How does a binder grip a surface that is oily in the middle and polar around the edge? This site on the pyocin activator protein PrtN, from Alteromonadales, sets a hydrophobic helix face beside a loop and several charged side chains. A nanobody must cover the nonpolar patch while compensating any polar groups it cuts off from water.

Target sequence: MNTAFALLARYGKSELELREICVDYFGITPETANQKAKAHALPVPTFKLRNSERSPTLVKVEDLAAYIDKQHQAAKEEWDLIQAAKY

Starting nanobody: EVQLVESGGGLVQPGGSLTLSCAASGFTVSTYFIAWYRQAPGKKRELVAGIAEDDKGYYDDSVKGRFTISRDNAKNSVYLQMNSLRAEDTAVYYCAREEYDRRRGPYTVWGQGTLVTVSS

A model of the two together, with the target as the first chain:
Amino acid sequence: MNTAFALLARYGKSELELREICVDYFGITPETANQKAKAHALPVPTFKLRNSERSPTLVKVEDLAAYIDKQHQAAKEEWDLIQAAKY
Amino acid sequence: EVQLVESGGGLVQPGGSLTLSCAASGFTVSTYFIAWYRQAPGKKRELVAGIAEDDKGYYDDSVKGRFTISRDNAKNSVYLQMNSLRAEDTAVYYCAREEYDRRRGPYTVWGQGTLVTVSS
Repeated sequence: MNTAFALLARYGKSELELREICVDYFGITPETANQKAKAHALPVPTFKLRNSERSPTLVKVEDLAAYIDKQHQAAKEEWDLIQAAKY
Repeated sequence: EVQLVESGGGLVQPGGSLTLSCAASGFTVSTYFIAWYRQAPGKKRELVAGIAEDDKGYYDDSVKGRFTISRDNAKNSVYLQMNSLRAEDTAVYYCAREEYDRRRGPYTVWGQGTLVTVSS
């Protein structure tokens, strides 16, 4: 099962509110996440459906999935190097 | 009241086809991720296919190319077309609405299930 499919099964939608996911995936508060989004400083693209401050900042599930997969691949490469050095 | 009612299960020979239907009431299917799960005897319930609100379909690797999920908004229903059925597809199939609540976390509304048996 791919990462985007798993996220859809968890969240039930393809466009995730940044405030719903920022603690779990970025380790930051909603307030900090919003500031970073405005500064283009998050590791994923963000967007709004309406040009309004009240409109929630969103992340596409596929972009979050790609970020998760990238972090996993980097960690796996490091782990593999360490395991090969043990033998 | 939110309800999901599955239908279309039955006995089919290997290589055969079935179409499962999931009729929804109390909510609009086009605004949610609707998924099909299946549970074989003695096994965990597993995610098989899902359709997002933008009509993009998602599939477990074991069913890719054989199963197709679709939605009919006029009938407020989701369908699973199952082709090239195999004995290992034998299971109870459940339709589910997936959602997330900030206070409760993930929340799934389940249908009652419909049995699919693939046997010679």

All structures and binding outcomes here are computed predictions, not measurements. Residues are numbered sequentially along each chain, without an antibody numbering scheme. Each mutant is compared with its parent, the best design so far.

## E98S

What happens when E98, in the binder's CDR3, shrinks to serine?

Result: Predicted affinity increases greatly. Glutamate rests against target A9, and serine keeps that contact while adding a hydrogen bond to the A9 backbone. A short, neutral donor probably suits this spot better than a carboxylate, which is costly to strip of water. E98S is carried forward.

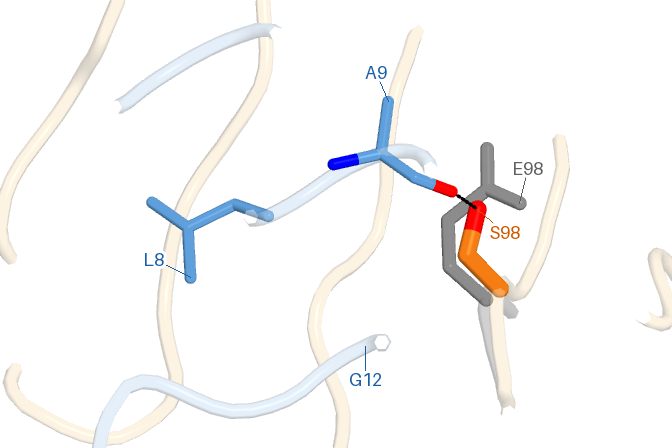
E98S is shown with the old side chain in gray, the new one in orange, and target L8, A9 and G12 in blue. The close-ups each come from a single predicted structure, whose polar contacts are dashed; the description keeps to bonds found in a majority of the models.

## Y58D

Can aspartate stand in for Y58 in the binder's CDR2?

Result: The mutant comes out far behind in the prediction. Tyrosine lies against target F5 and L8 and hydrogen-bonds to target E62. The mutant has no reliably modelled pose, but aspartate would presumably leave that hydrophobic surface uncovered and bring like charges together. The parent stays.

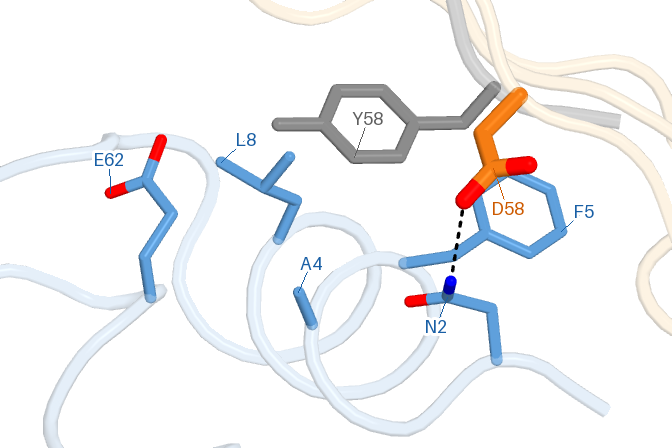
Y58D is shown with target F5, L8 and E62.

## P106W

What does a large aromatic ring do in place of the binder's CDR3 proline, P106W?

Result: Predicted affinity decreases. Proline sits against target R10, whereas tryptophan meets target Y11. Binder Y100 loses its own contact with that tyrosine, binder Y58 loses its hydrogen bond to target E62, and binder S98 trades packing on target A9 for contacts with target R10 and Y11. The added bulk seems to disturb its neighbours, and proline is retained.

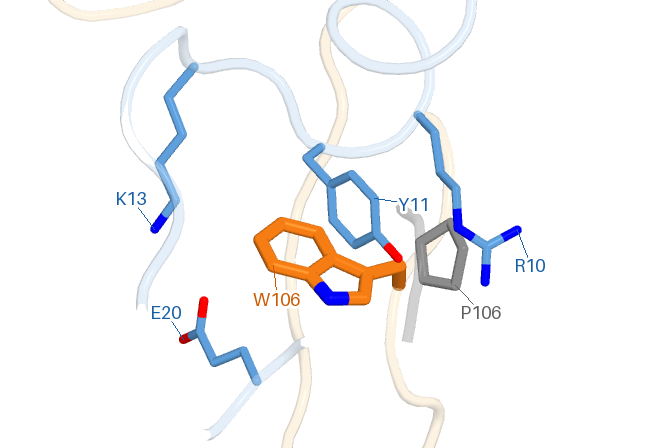
P106W appears beside target R10, Y11, K13 and E20.

## F33H

Is histidine's ring a match for that of F33 in the binder's CDR1?

Result: F33H is predicted to be strongly deleterious and is set aside. Phenylalanine covers target F5, L8, A9 and G12, a largely nonpolar patch. With histidine, the binder cannot be placed with confidence. A smaller, more polar ring is probably a poor partner for this surface.

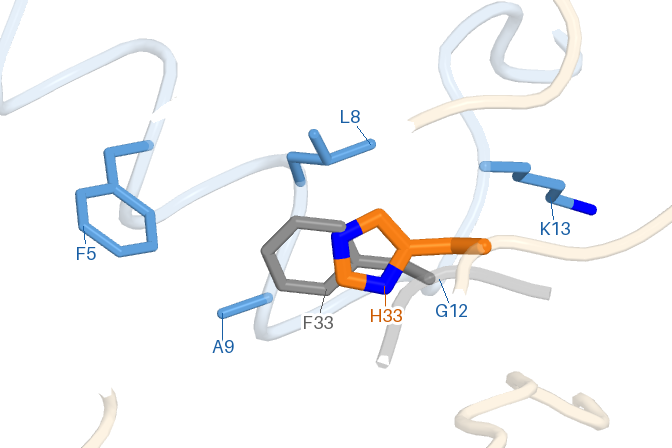
F33H is shown among target F5, L8, A9 and G12.

## F33W and E53Y

Suppose the binder takes F33W together with E53Y in CDR2: how does it fare?

Result: This mutant is expected to be a much weaker binder, and the parent stands. In the parent, binder F33 covers the hydrophobic patch and binder E53 hydrogen-bonds to the backbone and side chain of target S14. No dependable pose emerges for the mutant. Crowding is plausible, but either substitution could be responsible.

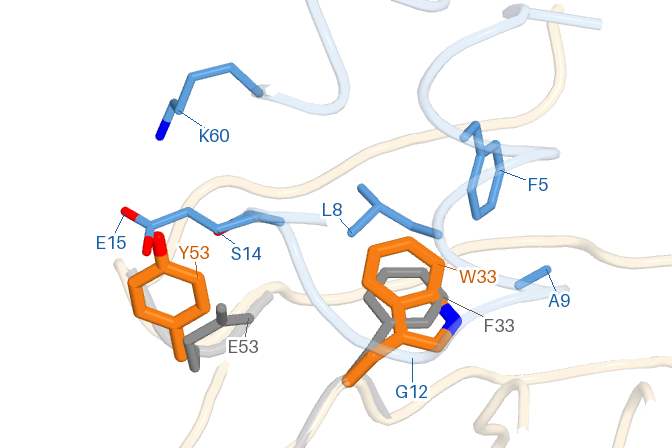
F33W and E53Y are laid onto the parent's pose, near target F5, L8, G12 and S14.

## F33M

Can flexible, nonpolar methionine do the work of binder F33?

Result: Predicted affinity decreases sharply, so phenylalanine remains. Methionine touches the same target residues, F5, L8, A9 and G12. Binder S98 loses its packing against target A9, while binder A52 and Y58 pick up target L8 and A4, respectively. These contacts do not explain so large a drop; perhaps a rigid, flat ring fills the space better.

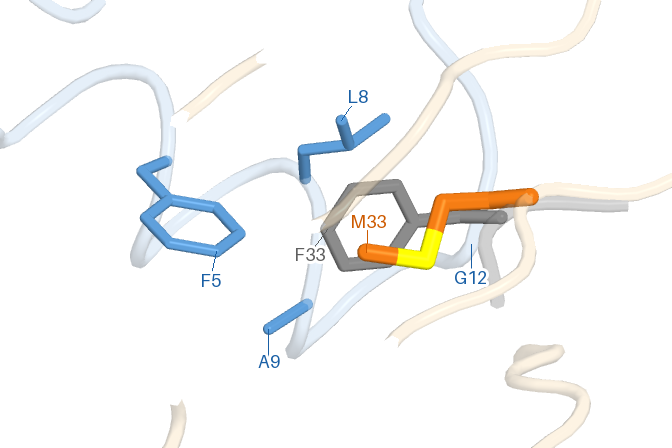
F33M is seen with target F5, L8, A9 and G12.

## E53D and D54N

How much do two conservative substitutions in the binder's CDR2, E53D and D54N, matter?

Result: The pair comes out ahead in the prediction. The shorter D53 still hydrogen-bonds to the backbone and side chain of target S14. N54 leans on that serine, where D54 has no steady contact, and binder A52 now meets target L8. A shorter reach and less negative charge may let the loop settle closer, though neither substitution can be credited alone. Both join E98S in the parent.

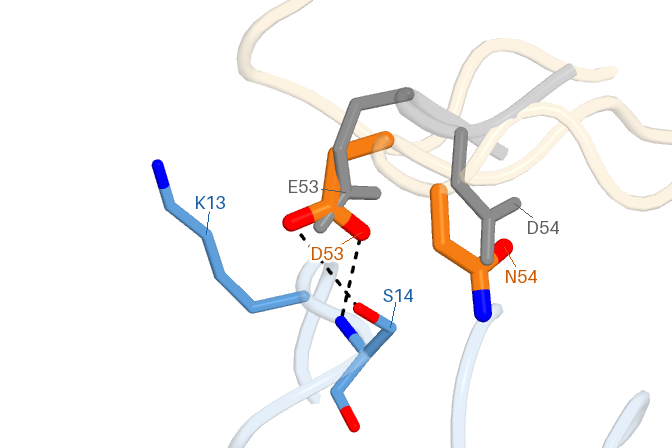
E53D and D54N are shown beside target K13 and S14.

## R102Y

What follows from removing a positive charge from the binder's CDR3 with R102Y?

Result: The substitution is predicted to be neutral. Arginine only grazes the like-charged target R19, and tyrosine finds no lasting partner. The position appears too peripheral for this exchange to count, and the parent is kept.

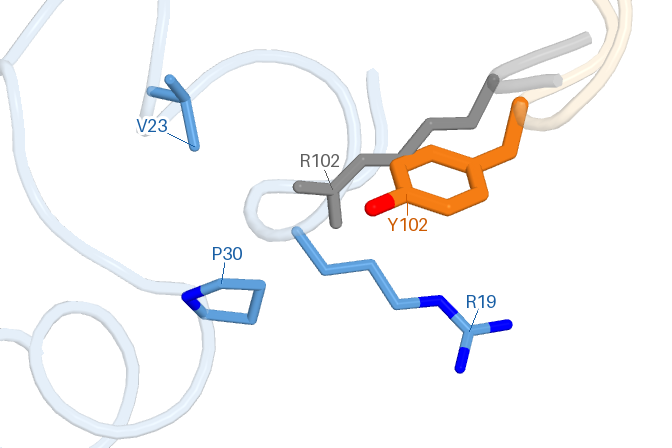
R102Y appears with target R19, V23 and P30.

## D53E and S98A

What if the binder returns to glutamate with D53E and also takes S98A?

Result: The mutant comes out behind in the prediction and is dropped. E53 keeps the hydrogen bonds to target S14 and also rests against it, but binder A52 loses target L8. A98 still touches target A9 but has no hydroxyl to bond with its backbone. Either loss might contribute.

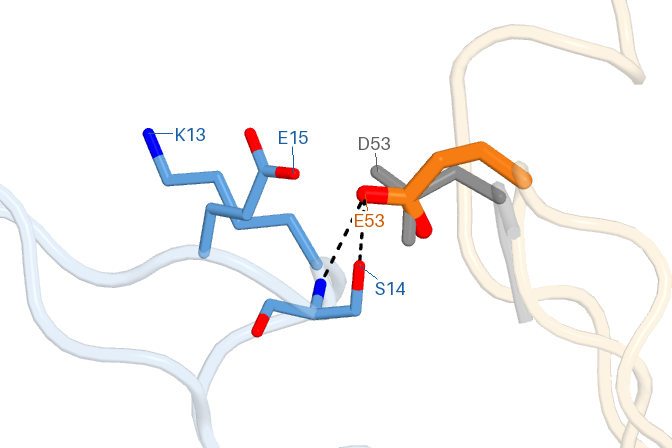
D53E is shown near target K13, S14 and E15.

## A52Y and P106Y

How does the binder respond to new tyrosines in CDR2 and CDR3, A52Y and P106Y?

Result: Predicted affinity decreases greatly, and the parent stays. A52 touches target L8, whereas Y52 reaches target K13 and S14, bonding to the latter's backbone. Y106 gives up target R10, lies against target Y11 and E20, and hydrogen-bonds to target K13 and E20. Meanwhile the pose shifts: binder D53 loses its bonds to target S14, and binder K56 its salt bridge to target E62. The new contacts apparently do not repay those they displace.

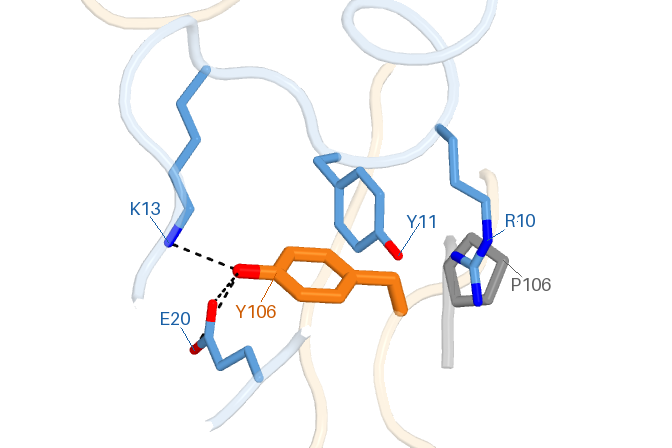
P106Y is shown with target R10, Y11, K13 and E20.

## Y59K and P106Y

What if the binder's P106Y is paired with Y59K in CDR2 instead?

Result: The combination is predicted to be deleterious and is not kept. Binder position 59 only brushes target F5 with either side chain. Y106 preserves proline's contact with target R10 and adds a hydrogen bond to it, but binder S98 loses its packing against target A9. That loss also accompanies P106W, hinting that bulk here unsettles CDR3, although Y59K may share the blame.

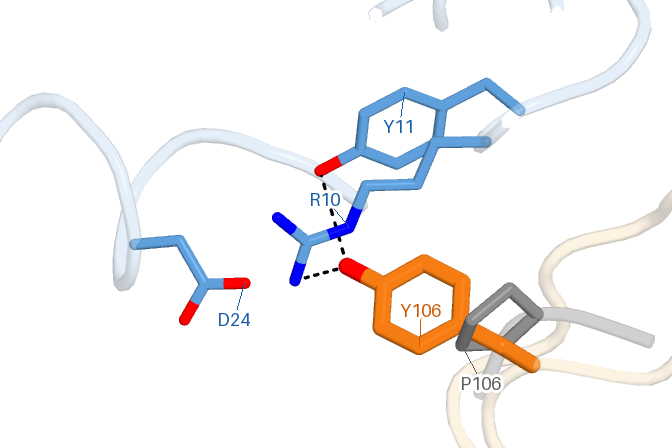
P106Y is seen near target R10, Y11 and D24.

## D55G

Does the binder's CDR2 notice the loss of a side chain in D55G?

Result: Predicted affinity is essentially unchanged. Neither aspartate nor glycine makes a steady contact with the target, which probably explains the indifference. The parent keeps D55.

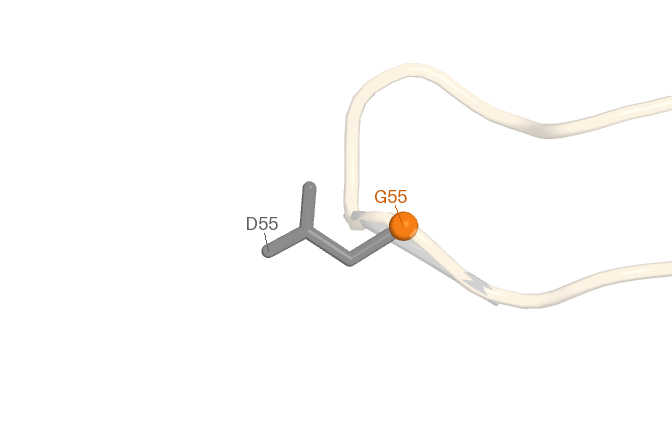
D55G is shown with no target residue close enough to be drawn.

## F33K

Can lysine, a long carbon chain with a charged tip, replace binder F33?

Result: The mutant comes out far behind in the prediction. Besides covering the nonpolar patch, F33 makes a backbone-to-backbone hydrogen bond with target G12. Lysine yields no trustworthy pose, plausibly because its charge would be buried against hydrophobic groups. Phenylalanine stays.

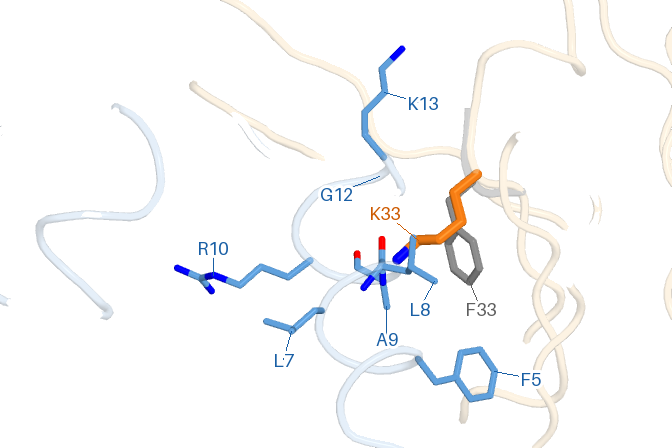
F33K is laid onto the parent's pose among target F5, L8, A9 and G12.

## F33Y and S98A

What happens when the binder gains one hydroxyl and loses another, through F33Y and S98A?

Result: A much weaker binder is expected, and neither substitution is kept. The mutant's placement is uncertain, so its contacts cannot be read. Alanine cannot reproduce serine's hydrogen bond to target A9, and tyrosine may push a polar group into the patch around target F5 and L8.

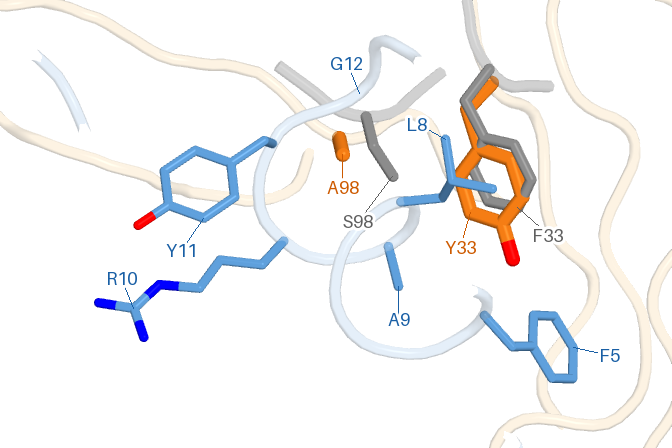
F33Y and S98A appear with target F5, L8, A9 and G12.

## T31Y and N54Q

How do longer binder side chains fare in CDR1 and CDR2, with T31Y and N54Q?

Result: The pair is predicted to be strongly deleterious, leaving the parent in place. T31 hydrogen-bonds through its backbone to target K13 and N54 rests on target S14, but neither replacement holds a steady contact. Binder F33 and D53 lose their bonds to the backbones of target G12 and S14, and D53 ends up near the like-charged target E15. The fit along the target's loop seems to loosen as a whole.

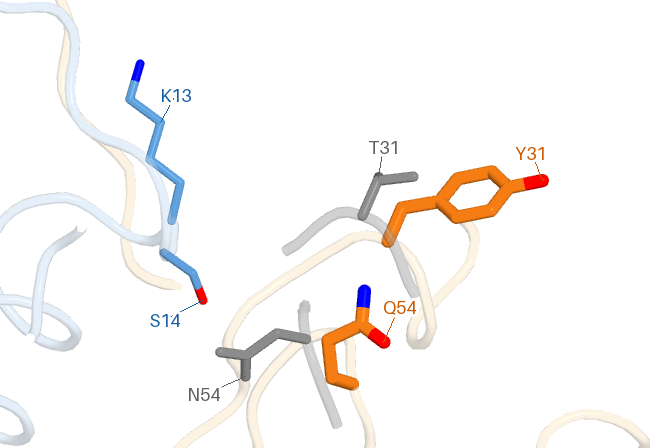
T31Y and N54Q are shown beside target K13 and S14.

## Y59G and S98G

What comes of trimming two binder positions to glycine, Y59G and S98G?

Result: Predicted affinity decreases steeply, and the mutant is discarded. Position 59 still only skims target F5. G98 loses serine's packing and hydrogen bond at target A9 and merely grazes target G12. New contacts form elsewhere, including a bond from binder Y107 to the target A9 backbone, but binder F33 and D53 again lose their bonds to the target's backbone. Added flexibility at either position may let the loops drift.

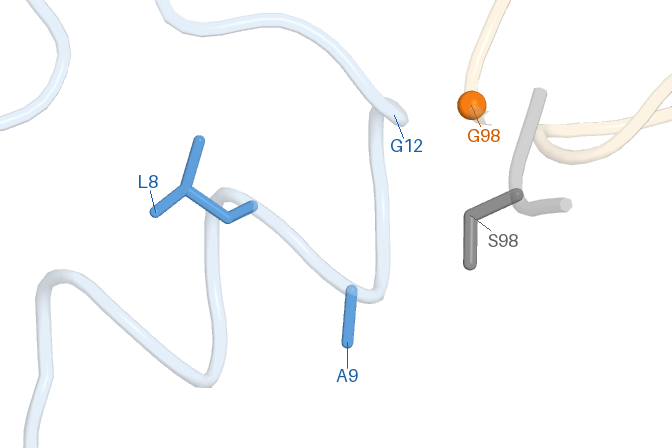
S98G is seen with target L8, A9 and G12.

## F33T and D53Y

Can the binder give up a ring in CDR1 and gain one in CDR2, with F33T and D53Y?

Result: This mutant is expected to bind far more weakly than the parent, and no convincing pose is found. Threonine is probably too small to cover target F5 and L8, and tyrosine may not reproduce aspartate's bonds to target S14. The two effects cannot be separated.

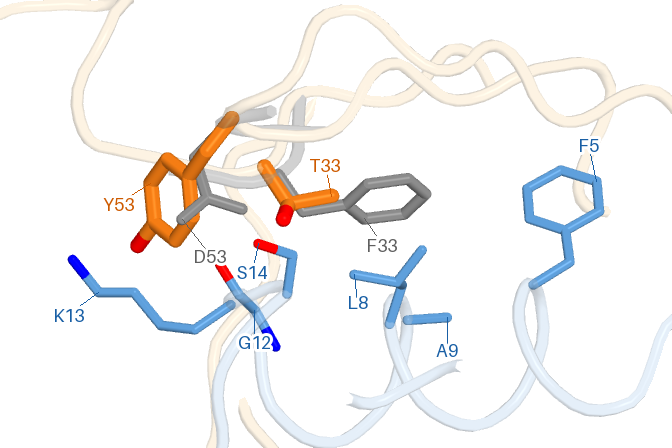
F33T and D53Y are laid onto the parent's pose near target F5, L8, G12 and S14.

## What this target wants

The best design carries E53D, D54N and E98S. It comes out far ahead of the starting nanobody in the prediction, and its interface is modelled with moderate confidence.

Final sequence: EVQLVESGGGLVQPGGSLTLSCAASGFTVSTYFIAWYRQAPGKKRELVAGIADNDKGYYDDSVKGRFTISRDNAKNSVYLQMNSLRAEDTAVYYCARSEYDRRRGPYTVWGQGTLVTVSS

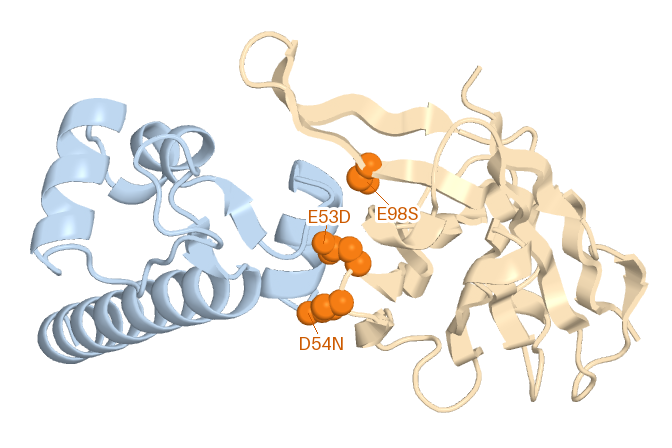
The whole final complex is shown with the target in pale blue, the binder in pale orange, and side chains that differ from the start as orange spheres.

The predictions favor an aromatic core, with binder F33 and Y58 over target F5 and L8. At position 33 they prefer phenylalanine to histidine, lysine and even methionine. At position 58, tyrosine supplies both a ring and a hydrogen bond to target E62, which also pairs with binder K56.

Around that core, they favor short polar side chains: binder S98 for the backbone of target A9, and binder D53 with N54 for target S14. Binder T31, A52 and P106 complete a compact fit, while the substitutions tried at binder positions 55 and 102 make little predicted difference.

They disfavor charge in the core, tryptophan at binder position 106, and the tested combinations that add tyrosine at binder position 31, 52, 53 or 106 or remove the hydroxyl of S98. In these models, a new contact is worth little if established ones are lost to make it.